The target is the Mor transcription activator domain-containing protein from Aeromonas.

Target sequence: MKIDYAELLSNEAMFDVFLKSCKVKRDETLGLLFESIKDGLDRQSCFSEKLRASIFIAICETLGGSQIYMPRGEYLRDSLIRFSIFKEFDGKNTKLLAIKYGMSVRNIQTILDDQRTQNRLARDCIERLGVNRA

Starting minibinder: SELTDEEKVEIAVEEFMMNKLITKILIKAYNKFGEKVLSRKDRQTLVRMMKEPFIRMLELAIEFGVPINQKEVLEMLRQILELERKAN

Predicted complex (target, then binder):
């Protein structure tokens, strides 16, 4: 039987039981997580037990239900190459960069173009979220 | 004592991946509990909490060249904007 956590959190008697079970069973990892969420919400002056519980359950379902794997080595290599080439590019030196990094001029140009496209997308996303980020 | 470019990129990649994960977790929390469980104030708080790691993730991609998946980022943006509209 699958637990409907939305129903559990909406029913005050069931919610009270849930909160007590989370607070009484303080194994090292889950207890620290549950308290850390409270501390984070308190620092933002927005604490709510239902908000705390909602975040806690989402963390557990995200991390407990599947392996979250990112191929970190591939990201690191790609990021370093892009960062280095974009930092060193001066508008005229694609041939020098090709020699330095052991790539074709076409490869250097593709890296620069891809980074520009990605940067435009990222800036558009930030702008669409709103100018009142503060 | 300055960090090398490689060390800066390593830190940026770790921070990027963490901020992406945090954003997805907070979107999930809203989708599962926002309308059924959370007050309007709590929903607004959750939307505010989503935006910061999402923006930070994108800033790291711009500054350090961390690769992004365009389809994934646009879907995350769509979700945040939709949830903001619902919470307001």

All structures and binding effects described here are computed, not measured.

The first step makes two swaps in the binder, K32R and I55E. K32 forms a salt bridge with target E61, and I55 rests against target I126, L129 and R133. Following these swaps, the binder is predicted to bind about as tightly as the starting design, which remains the current lead. R32 keeps the bridge, while E55 trades nonpolar contact for a salt bridge to target R133. The gain and loss may cancel.

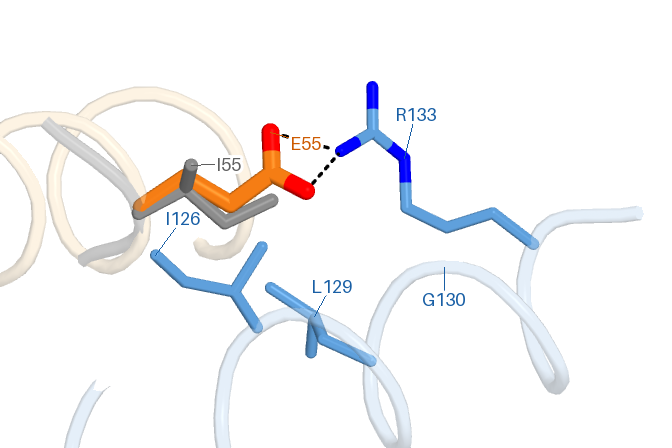
Binder swap I55E beside target I126, L129 and R133, with the old side chain gray, the new one orange and target residues blue. These views use one predicted model apiece and draw its polar contacts as dashes; only those that persist from model to model count as bonds in the text.

Next come D5E, V13M, E14W and L46I. On the target, D5 meets F83 and K87, V13 meets Y75, E14 grazes R72, and L46 lies against L51 and I55. The swaps leave predicted affinity about level, so the lead stands. M13 adds target L76 and S79, and W14 reaches I68 and M70. Those gains are perhaps offset as E5 drops the K87 salt bridge and I46 loses target I55.

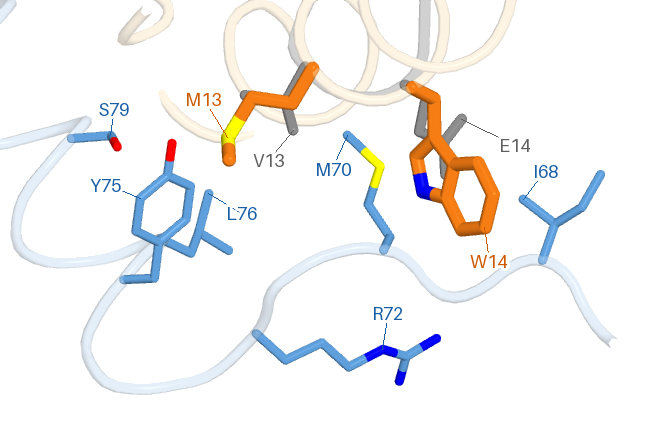
V13M and E14W near target I68, M70, Y75, L76 and S79.

Now consider K28H, D42M and P67H. K28 skirts target A58, E61 and T62, D42 hydrogen-bonds to target S48, and P67 touches target Y75. Against the current lead, this variant ties on computed affinity and is set aside. The histidines hydrogen-bond to target E61 and R82, but M42 cannot keep the S48 bond. Exposed hydrogen bonds compete with water, which may limit their value.

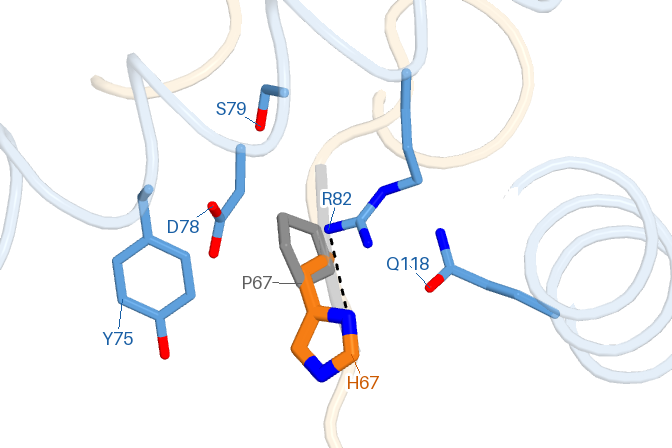
P67H with target Y75, D78 and R82.

The next step combines M17F, T45D, G65Y and Q70P. On the target, M17 touches M70, T45 touches C46 and L51, G65 hovers near S79, R82, Q115 and Q118, and Q70 meets L121. The swaps leave the modelled hold tighter, and all four enter the new lead. Y65 lies against target R82, F83, F86 and Q115, with a backbone hydrogen bond to S79, while F17 adds R72 and Y75. The rings plausibly cover surface that was underused, though no swap is tested alone.

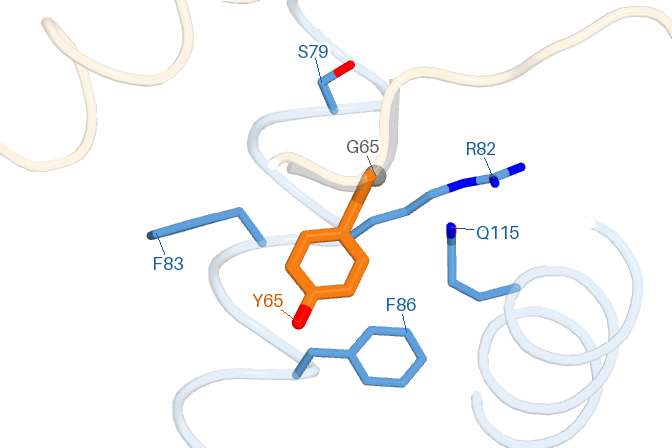
G65Y among target S79, R82, F83, F86 and Q115.

K28A, A29G and L74F follow. The three original residues touch target A58, I55 and L121, respectively. With these swaps, the binder is expected to bind less tightly than the current lead, so they are dropped. F74 adds target C125, but A28 has no lasting contact and G29 only brushes A58. Trimming helix 1 probably costs packing, and glycine also tends to destabilize a helix.

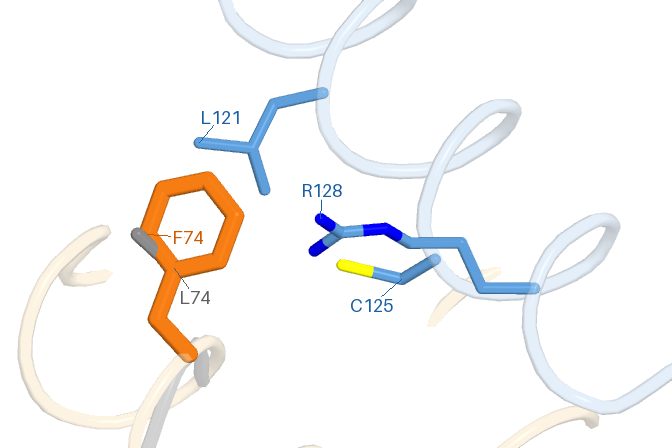
L74F beside target L121, C125 and R128.

Take K36R, F54I, E59K and I80L. K36 touches target A6 and pairs with E7, E59 pairs with target R133, and F54 and I80 both contact target L129. The swaps have little effect on predicted affinity and are not kept. R36 finds another acid, target D4, and I54 and L80 still reach L129. K59 gives up its salt bridge, suggesting that this pairing is dispensable.

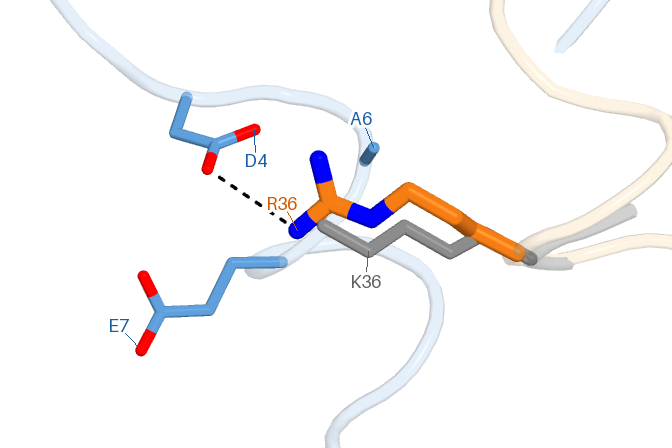
K36R near target D4, A6 and E7.

The next swaps are V13T, I25L, F64W and L81N. On the target, V13 contacts L76, I25 sits against A58, I59 and T62, F64 meets F83, and L81 meets L129. Against the current lead, the variant loses on computed affinity and is discarded. W64 retains target F83, but L25 loses A58, and T13 and N81 make only glancing contact. Putting polar groups against the target's leucines is one likely cost.

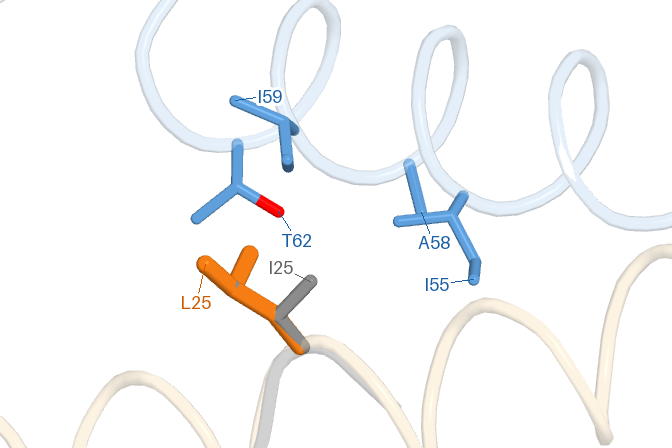
I25L against target I55, A58, I59 and T62.

K32R returns, now with R48M, E59V and L74M. K32 and E59 bridge to target E61 and R133, R48 grazes target Q44 and C46, and L74 touches target L121. These swaps leave the predicted hold much as it was, and the lead is unchanged. R32, M48 and M74 roughly reproduce the old contacts. V59 loses the bridge, again suggesting that it contributes little.

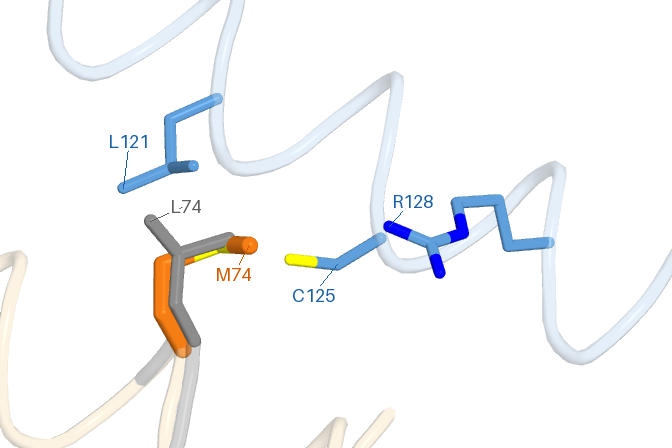
L74M beside target L121, C125 and R128.

Now try D5A, K32N, F64Y and I80V. D5 touches target F83 and pairs with K87, K32 pairs with target E61, and F64 and I80 meet target F83 and L129, respectively. The resulting binder is predicted to bind about as tightly as the current lead, which stays. N32 hydrogen-bonds to E61, V80 keeps L129, and A5 and Y64 only skim F83. Neither salt bridge seems essential.

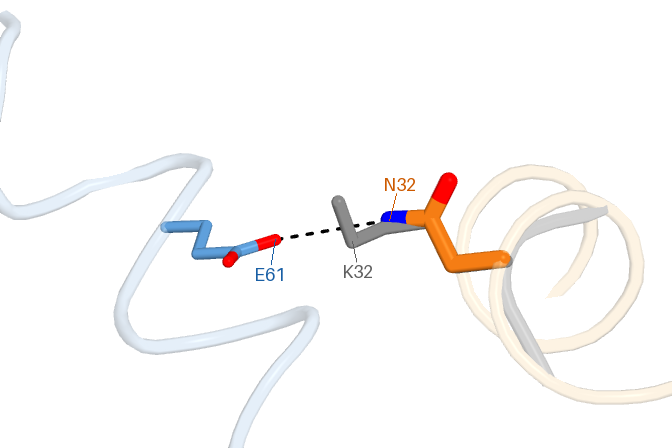
K32N facing target E61.

F33W, V37L, I55S and I68T come next. On the target, F33 nestles among Y5, A6, L9, S54 and I57, and V37 touches A6, L9 and K50. Binder I55 covers target I126, L129, V131 and R133, and binder I68 holds target Q118. The swaps compromise predicted affinity and are not carried forward. T68 adds a hydrogen bond to Q118, but W33 loses A6, L9 and S54, L37 disengages, and S55 keeps only faint contacts. Lost nonpolar packing at both sites is the likely reason.

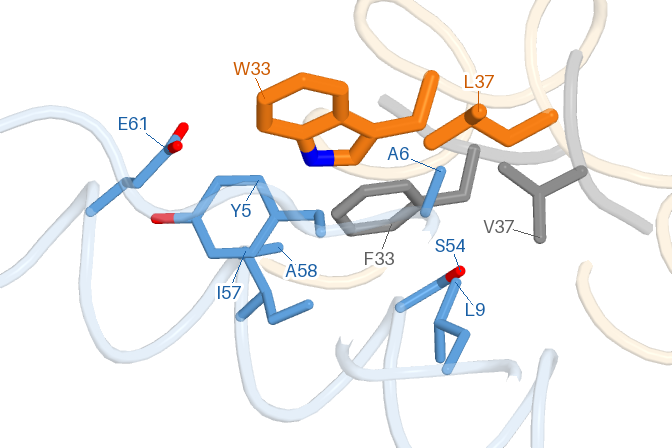
F33W and V37L near target Y5, A6, L9, I57 and E61.

The following step makes V66L, P67D and L77E. V66 forms a backbone hydrogen bond to target Q118, P67 touches target Y75, D78 and R82, and L77 touches target C125, R128 and L129. This variant wins on computed affinity and becomes the current lead. L66 keeps its bond, D67 forms a backbone hydrogen bond with Y75 while staying against R82, and E77 makes a salt bridge with R128. Acids beside these arginines plausibly improve the charge match, though the three swaps cannot be separated.

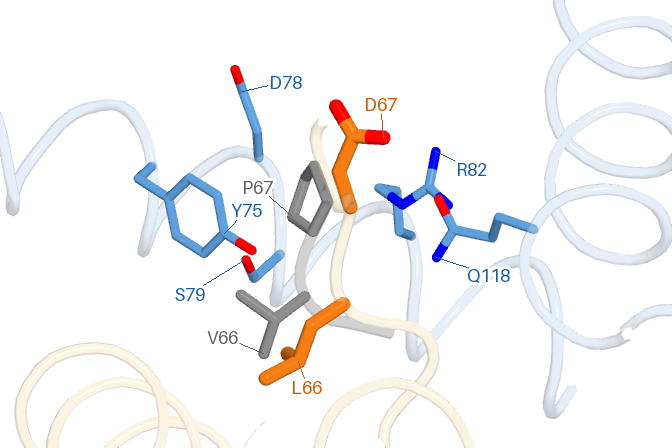
P67D and V66L near target Y75, R82 and Q118.

Consider F33N, E59F and D67E. F33 fills its site around target Y5, L9 and I57, E59 grazes target I126, and D67 engages target Y75 and R82. The swaps leave the predicted hold far looser, and the lead stands. The variant cannot be placed reliably on the target, so its contacts are unknown. Replacing a well-enclosed ring with a small polar group is the main suspect, but the other swaps may contribute.

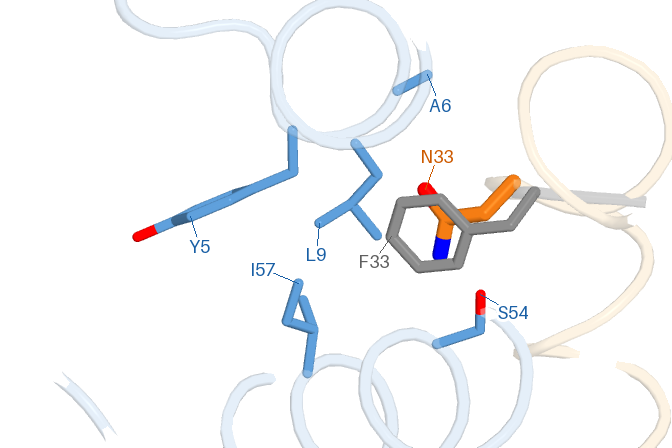
F33N, laid onto the earlier design's pose, with target Y5, A6, L9, S54 and I57.

Next are L3E, F17M, L66I and D67P. L3 has no lasting target contact, F17 touches target Y75, L66 bonds through its backbone to target Q118, and D67 engages target Y75 and R82. After these swaps, the binder is expected to bind less tightly, so they are left behind. E3 stays clear, I66 keeps its bond, and M17 actually touches more of the target. However, P67 loses the Y75 bond and binder Y65 loses its bond to R82. Proline has no backbone NH to donate, which may weaken this loop's grip.

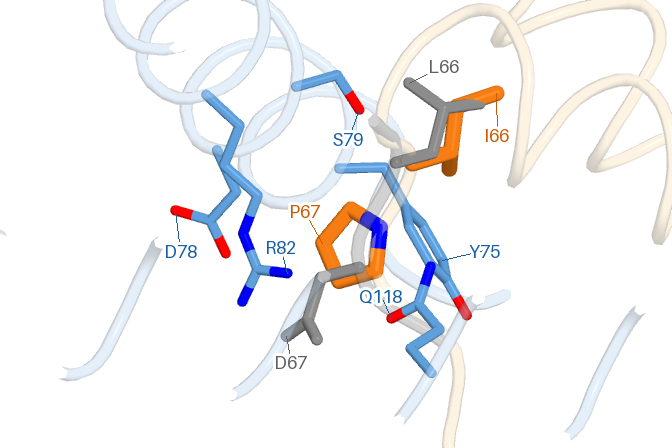
D67P and L66I near target Y75, D78, R82 and Q118.

K36P and D45N change residues that touch target A6 and C46, respectively. The pair leaves predicted affinity about the same, and the lead is retained. N45 still meets C46, while P36 loses contact. Position 36 seems to be peripheral, since lysine, arginine and proline all appear tolerated.

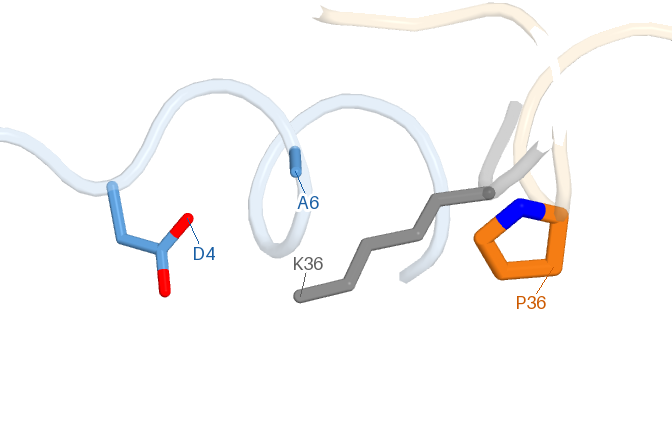
K36P near target D4 and A6.

Now take F16A and M49L. F16 only brushes target Y75, and M49 contacts target L41 and Q44. Against the current lead, the variant wins on computed affinity, so both swaps are kept. A16 makes no steady contact, and L49 meets target Q44 and C46. Binder F17 moves from target Y75 to the loop at I68 to P71, and binder E14 and M18 gain target M70. Removing the bulky ring may let helix 1 settle against that loop, although L49 could also contribute.

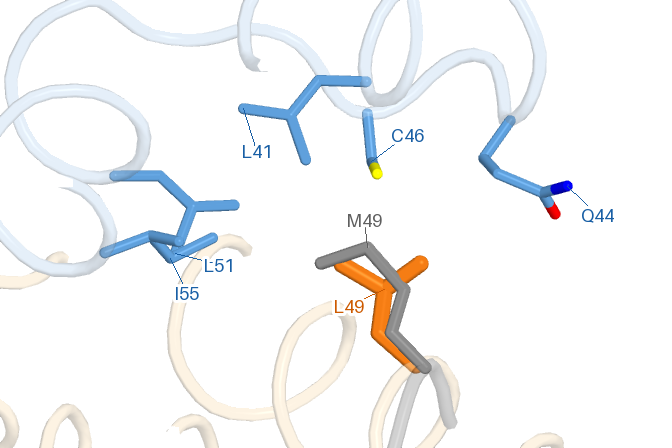
M49L among target L41, Q44 and C46.

F17D and F33W then alter two aromatic residues. F17 lies along target I68, Y69, M70 and P71, and F33 occupies its site around target Y5, L9 and I57. The swaps leave the modelled hold far looser and are not adopted. W33 keeps the old contacts and adds target A58, but D17 only grazes Y75, and binder E14 and M18 lose target M70. A charge facing this largely nonpolar loop is the likelier cause, though W33 is not cleared, having appeared in another weaker variant.

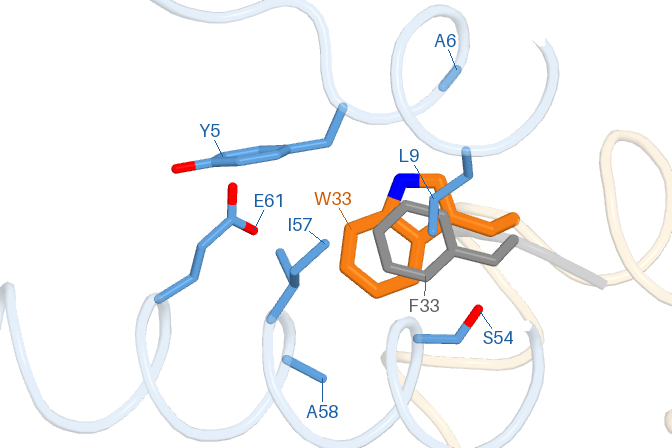
F33W among target Y5, A6, L9, S54, I57 and A58.

The best design carries F16A, M17F, T45D, M49L, G65Y, V66L, P67D, Q70P and L77E. It is predicted to bind far more tightly than the starting design, with a confidently modelled interface.

Final sequence: SELTDEEKVEIAVEEAFMNKLITKILIKAYNKFGEKVLSRKDRQDLVRLMKEPFIRMLELAIEFYLDINPKEVLEMERQILELERKAN

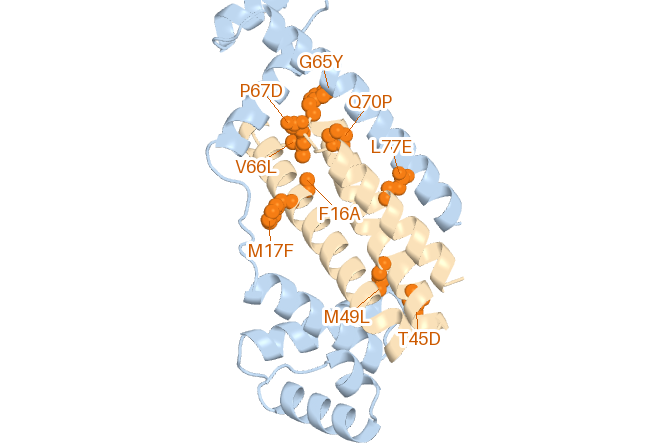
The final complex, with the target pale blue, the binder pale orange and side chains that differ from the start as orange spheres.

For this target, the predictions favor a broad nonpolar interface, although the combined swaps leave individual contributions uncertain. They favor phenylalanine at binder position 33 for target Y5, L9 and I57, phenylalanine at 17 for the loop around target M70, and tyrosine at 65 for target F83 and F86. Aliphatic residues suit binder positions 13, 25, 37, 49 and 55, and a small residue suits 16. Backbone hydrogen bonds from binder residues 65 to 68 engage target R82, Y75 and Q118, and acids at 67 and 77 suit target R82 and R128. Binder positions 32, 36 and 59 appear permissive. The predictions argue against a charge at 17, a polar or larger residue at 33, glycine at 29, proline at 67, and small polar replacements at 13, 55 and 81.